Biochemist: This site mixes exposed leucine and isoleucine side chains with glutamates and arginines, so a binder has to cover greasy patches without stranding the charges around them. The target is a ribosomal-protein-alanine N-acetyltransferase from Propionibacteriaceae, possibly a single domain of it.

Target sequence: MTTRPAEPADLAAITALEESGFEVKERWSERAWAEELAADNRIVLVVGDPVHAVATVQHVGEVAELNRIVVAPAARGRGVAGALLSAGIVAATELDCTELLLEVRHDNEPALRLYRGHRFTEIARRAGYYGQGVDAVIMRRELDTAELEEAS

Starting minibinder, 90 residues: MEFPDDDIERFTFTVIYEDDDKKKELEVEVEFDIDDEEYYIIRAVKEDGEFELDGQLQTKIEQVIGFFYRRLRRRRRDRDDDYDYYRDFD

Structural biologist: The structures and binding effects here, however plausible, are computed rather than measured. Initially, the binder's first strand pairs with the target's strand at Ile123 and Arg125, while its helix lies across the neighbouring sheet. Each trial changes the parent, meaning the best binder so far.

Biochemist: Would Phe11Leu/Phe13Gln make the binder better?

Structural biologist: Probably not; it looks worse. Leu11 still rests against the target's Arg126, but Gln13 loses phenylalanine's faint contact with it, and the binder shifts. Aromatic rings may suit that arginine's flat guanidinium group, though neither change is isolated.

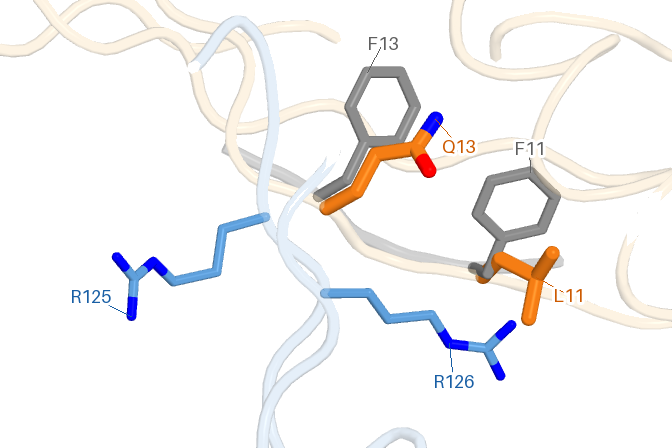
Phe11Leu and Phe13Gln by target Arg125 and Arg126, with old side chains gray, new ones orange and target residues blue. Here and below, any dashes link polar atoms that lie close in one sampled model; only those that persist from model to model count as bonds in the text.

Biochemist: My budget only covers variants that improve binding. Does Val15Ala/Phe67Gln qualify?

Structural biologist: It doesn't; predicted binding goes down. Position 15 only grazes the target either way. The helix's Phe67 lies against target Glu65, Leu101, Leu102, Glu103 and Ile138. Glutamine adds hydrogen bonds to Glu65 and the Leu102 backbone but loses Glu103, and probably covers this partly greasy patch less well.

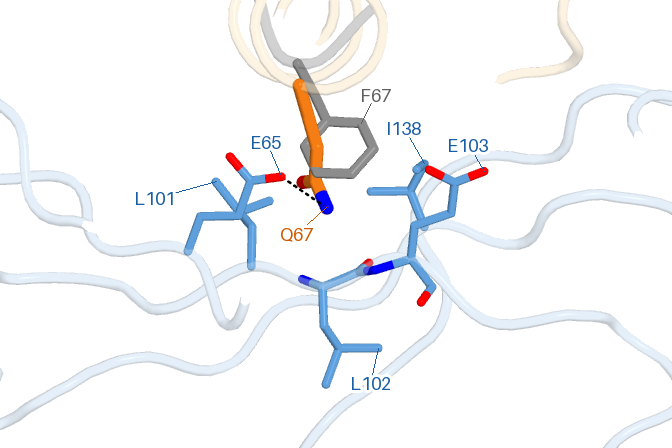
Phe67Gln among target Glu65, Leu101, Leu102, Glu103 and Ile138.

Biochemist: What is the expected outcome of Thr12Phe/Phe13Asn/Phe67Trp?

Structural biologist: Probably diminished binding. Phe12 finds no lasting partner, while Asn13 leans on target Arg126. Trp67 keeps Glu65 and Leu101 but loses Leu102, Glu103 and Ile138 as the binder moves. The larger ring may fit poorly, though the strand changes could contribute.

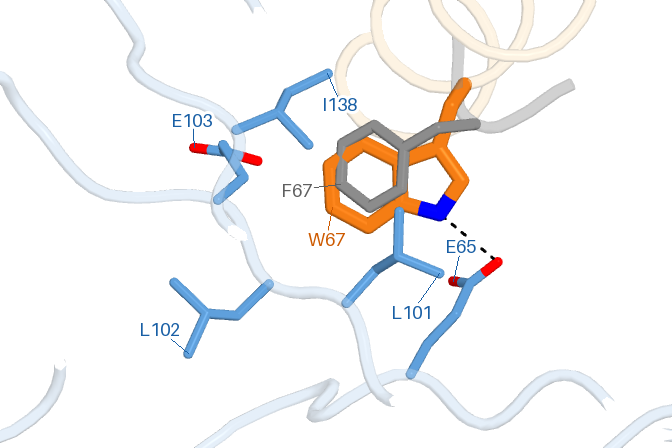
Phe67Trp with target Glu65, Leu101, Leu102, Glu103 and Ile138.

Biochemist: Would Phe11Tyr/Phe68Leu/Arg70Asn help?

Structural biologist: Probably not; it looks unchanged. Tyr11 and Leu68 both stay against target Arg126, although Leu68 no longer reaches Ile138. Asn70 replaces a salt bridge to target Glu65 with a hydrogen bond. Keeping the main partners may be enough.

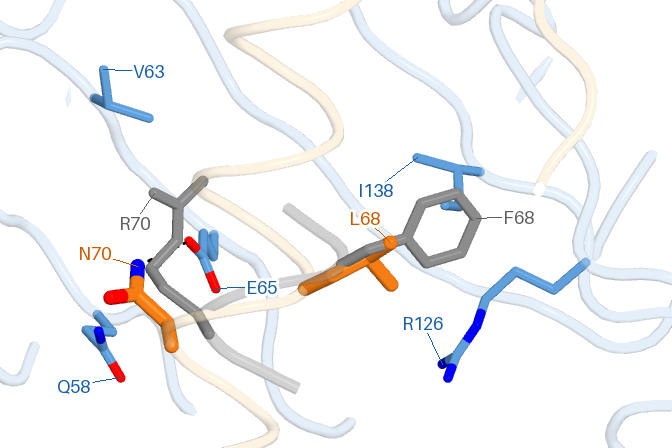
Arg70Asn and Phe68Leu with target Gln58, Val63, Glu65, Arg126 and Ile138.

Biochemist: Does Val64Ser earn a place in the budget?

Structural biologist: It doesn't; modelled binding falls. The helix's valine sits against target Ile123 and Ala124, which serine hardly reaches, and the binder shifts. This lone change suggests that the spot needs nonpolar bulk.

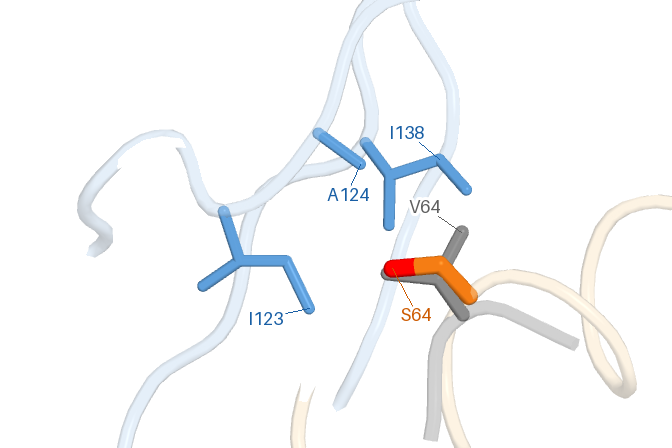
Val64Ser near target Ile123, Ala124 and Ile138.

Biochemist: What should I expect from Tyr86Gln?

Structural biologist: Probably unchanged binding. Neither residue, near the helix's end, has a lasting target contact. Elsewhere, binder Arg74 meets target Trp28 and binder Arg77 pairs with Glu35, without evident benefit.

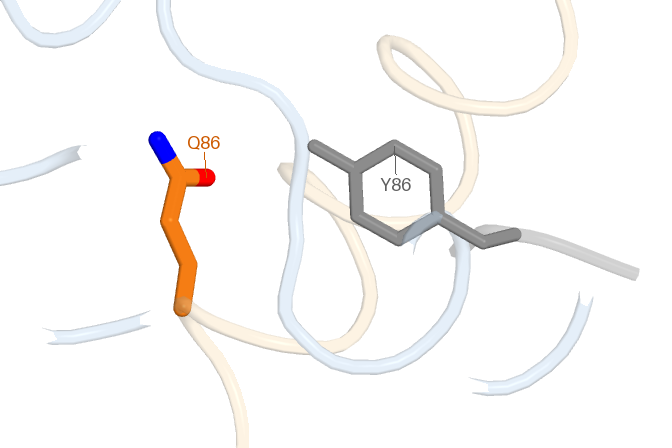
Tyr86Gln, with the old binder laid onto the new pose and no target residue close enough to draw.

Biochemist: Would Gly49Lys/Arg75Lys/Asp78Asn improve the binder?

Structural biologist: Probably, yes, and this becomes the parent. Position 49, in a loop, stays off the target. Lys75 keeps arginine's hydrogen bond to target Tyr129 but not its packing. Asn78 settles against target Trp28, where aspartate had no regular contact; a neutral amide may be easier to place beside that ring. As the binder shifts, its Arg74 also reaches Trp28, and its Lys60 takes over from Val64 against Ile123. No single change can claim the gain.

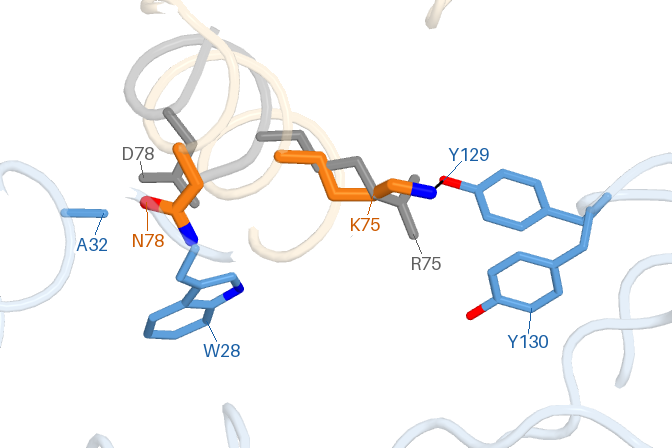
Asp78Asn and Arg75Lys with target Trp28, Ala32, Tyr129 and Tyr130, the old binder laid onto the new pose.

Biochemist: Is Ile16Phe/Asp80Glu worth paying for?

Structural biologist: No; predicted binding is flat. Phe16 keeps the backbone hydrogen bond to target Ile123 and extends its reach from Glu122 and Ile123 to Ala124 and Arg125. Position 80 remains uninvolved. Touching more of the target need not mean holding it better.

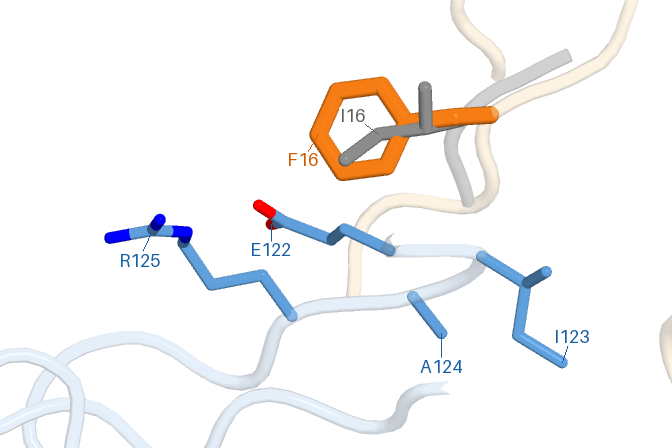
Ile16Phe along target Glu122, Ile123, Ala124 and Arg125.

Biochemist: What is the expected outcome of Gln63Glu/Lys75Arg?

Structural biologist: Probably unchanged binding. Glu63 stays against target Leu101 but trades a hydrogen bond to Glu99 for a clash of like charges, apparently a tolerable one. Arg75 hydrogen-bonds to target Tyr129, as lysine does.

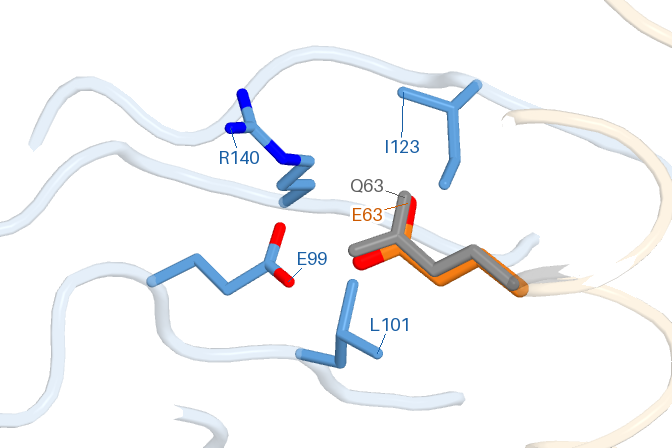
Gln63Glu near target Glu99, Leu101, Ile123 and Arg140.

Biochemist: Would Thr14Tyr/Gln63Phe/Arg74Gln make it better?

Structural biologist: Probably not; it looks about level. Tyr14 preserves the backbone pairing with target Arg125 and adds packing there. Phe63 exchanges its hydrogen bond for packing against target Glu99, Leu101 and Ile123. Gln74 leaves target Trp28, Gln58 and Asn67 to hydrogen-bond with Glu36 and Arg42. Gains and losses may cancel.

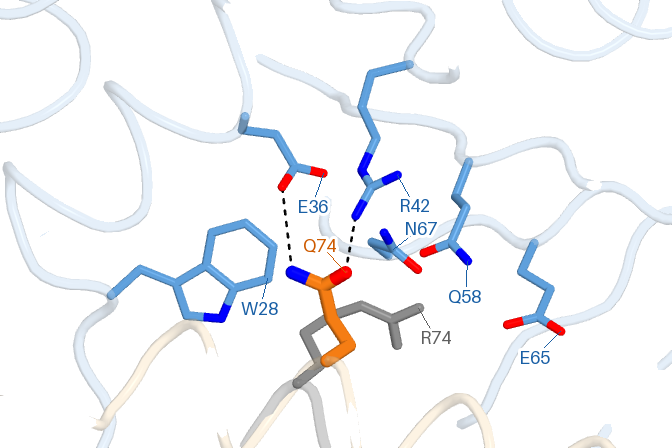
Arg74Gln with target Trp28, Glu36, Arg42, Gln58, Glu65 and Asn67.

Biochemist: Does Phe32Leu/Asp48Gly qualify for the budget?

Structural biologist: It qualifies; predicted binding goes up, making it the new parent. Position 32, in the second strand, and position 48, in a loop, have no lasting target contact before or after, so the contacts don't explain this. An effect on the binder's own fold is conceivable.

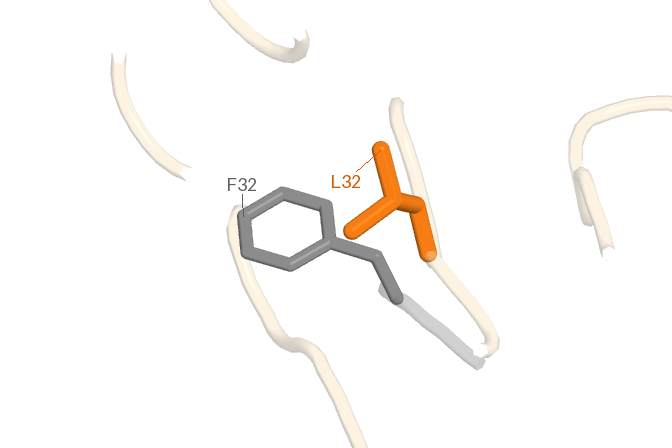
Phe32Leu, with no target residue close enough to draw.

Biochemist: What do you expect of Phe13Met/Phe68Gly/Asn78Asp?

Structural biologist: Probably diminished binding. Met13 keeps the contact with target Arg126. Asp78 hydrogen-bonds to target Ser29, which asparagine only brushes in this parent. Gly68, however, gives up both Arg126 and Ile138. I suspect that loss most, since glycine leaves a gap and tends to destabilize helices, whereas leucine there seems tolerated.

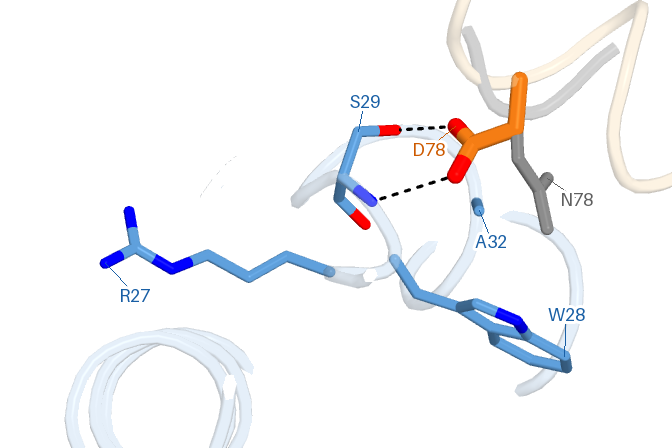
Asn78Asp near target Arg27, Trp28, Ser29 and Ala32.

Biochemist: Would Arg71Leu make the binder better?

Structural biologist: Probably, yes, so it is carried forward. Arginine forms a salt bridge with target Glu103 and hydrogen bonds to the backbone of Leu66 and Asn67. Leucine gives these up and nestles against Glu103 and Tyr129, while binder Arg77 gains contact with target Ala32 and a salt bridge to Glu36. Arginine's bonds may not repay the cost of stripping water from its charge, whereas leucine buries cheaply.

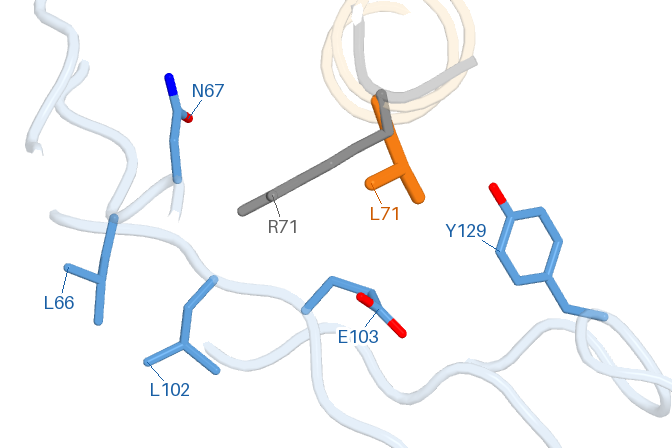
Arg71Leu with target Leu66, Asn67, Leu102, Glu103 and Tyr129.

Biochemist: Should the budget stretch to Ile16Phe/Lys60Arg?

Structural biologist: No; computed binding is flat. Phe16 again spreads onto target Ala124 and Arg125. Arg60 keeps lysine's contact with target Ile123 but brings its positive charge near Arg140, which could offset any gain.

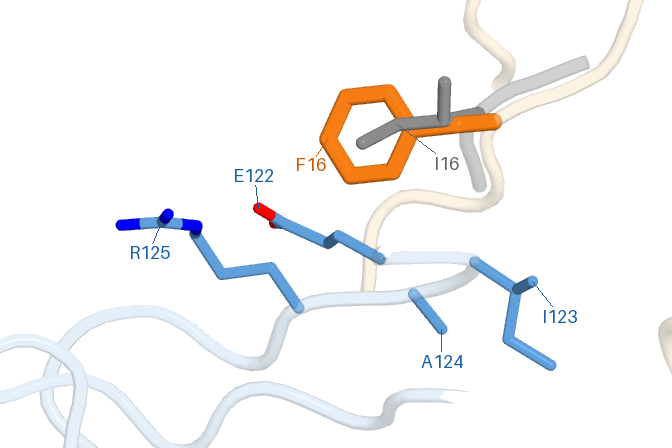
Ile16Phe beside target Glu122, Ile123, Ala124 and Arg125.

Biochemist: What is the expected outcome of Gln63Glu/Asp81Tyr/Tyr83Pro?

Structural biologist: Probably unchanged binding. Glu63 again faces target Glu99, this time losing Leu101. Tyr81 trades aspartate's bonds to target Ser29 and Arg31 for packing along Arg31, Ala32 and Glu35, with a hydrogen bond to Glu35. Position 83 stays off the target. This end of the helix seems able to settle in several ways.

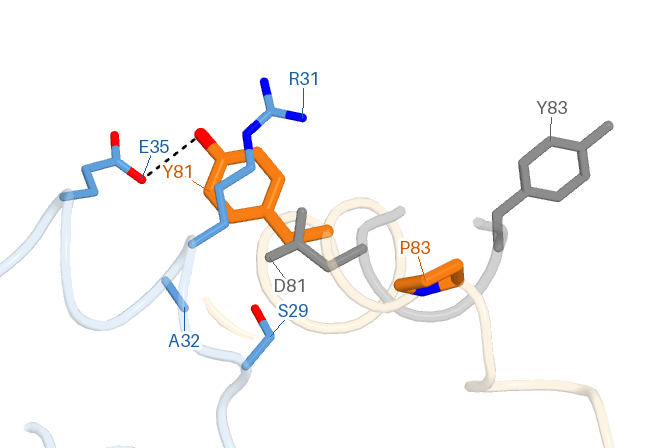
Asp81Tyr and Tyr83Pro with target Ser29, Arg31, Ala32 and Glu35.

Biochemist: Would Lys75Arg/Tyr83Pro be an improvement?

Structural biologist: Probably not; it looks unchanged. Lys75 only skims target Tyr129 in this parent, whereas arginine lies against it and hydrogen-bonds to its backbone, to no apparent advantage. Position 83 again contributes no lasting contact.

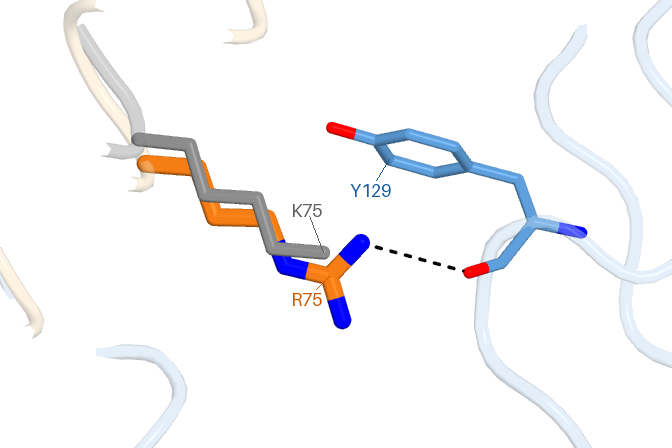
Lys75Arg beside target Tyr129.

Biochemist: Which design comes out best overall?

Structural biologist: The one carrying Phe32Leu/Asp48Gly/Gly49Lys/Arg71Leu/Arg75Lys/Asp78Asn. It is predicted to bind far better than the start, with a confidently modelled interface.

Final sequence: MEFPDDDIERFTFTVIYEDDDKKKELEVEVELDIDDEEYYIIRAVKEGKEFELDGQLQTKIEQVIGFFYRLLRRKRRNRDDDYDYYRDFD

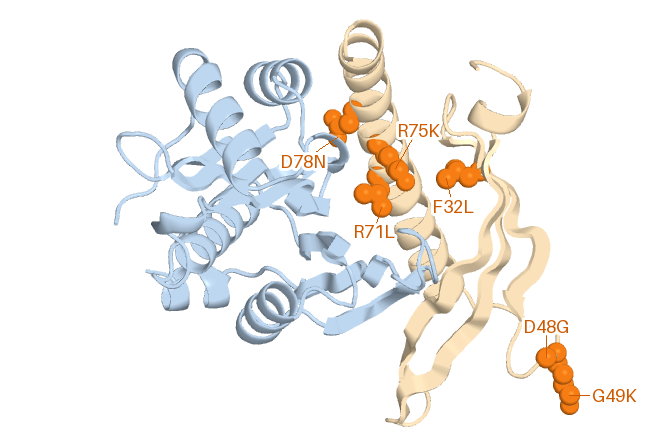
The final complex, with the target pale blue, the binder pale orange and side chains that differ from the start as orange spheres.

Biochemist: So what does this target want from a binder?

Structural biologist: The predictions favor a strand whose positions 14 and 16 pair through the backbone with target Arg125 and Ile123, with aromatic rings at 11 and 13 by Arg126. On the helix they favor a nonpolar core: Val64 against target Ala124, Phe67 over Leu101, Leu102 and Ile138, a sizeable hydrophobic residue at 68 against Arg126, and leucine rather than arginine at 71, against Glu103 and Tyr129.

Around that core, binder Arg70 and Arg74 pair with target Glu65, Arg77 with Glu35 and Glu36, and Asp81 with Arg31, while Asn78 rests on Trp28. Positions 63, 70, 74 and 81 appear accommodating, and extra bulk at 16 shows no predicted benefit. The predictions argue against serine at 64 and, less directly because other changes accompany them, against glutamine or tryptophan at 67 and glycine at 68.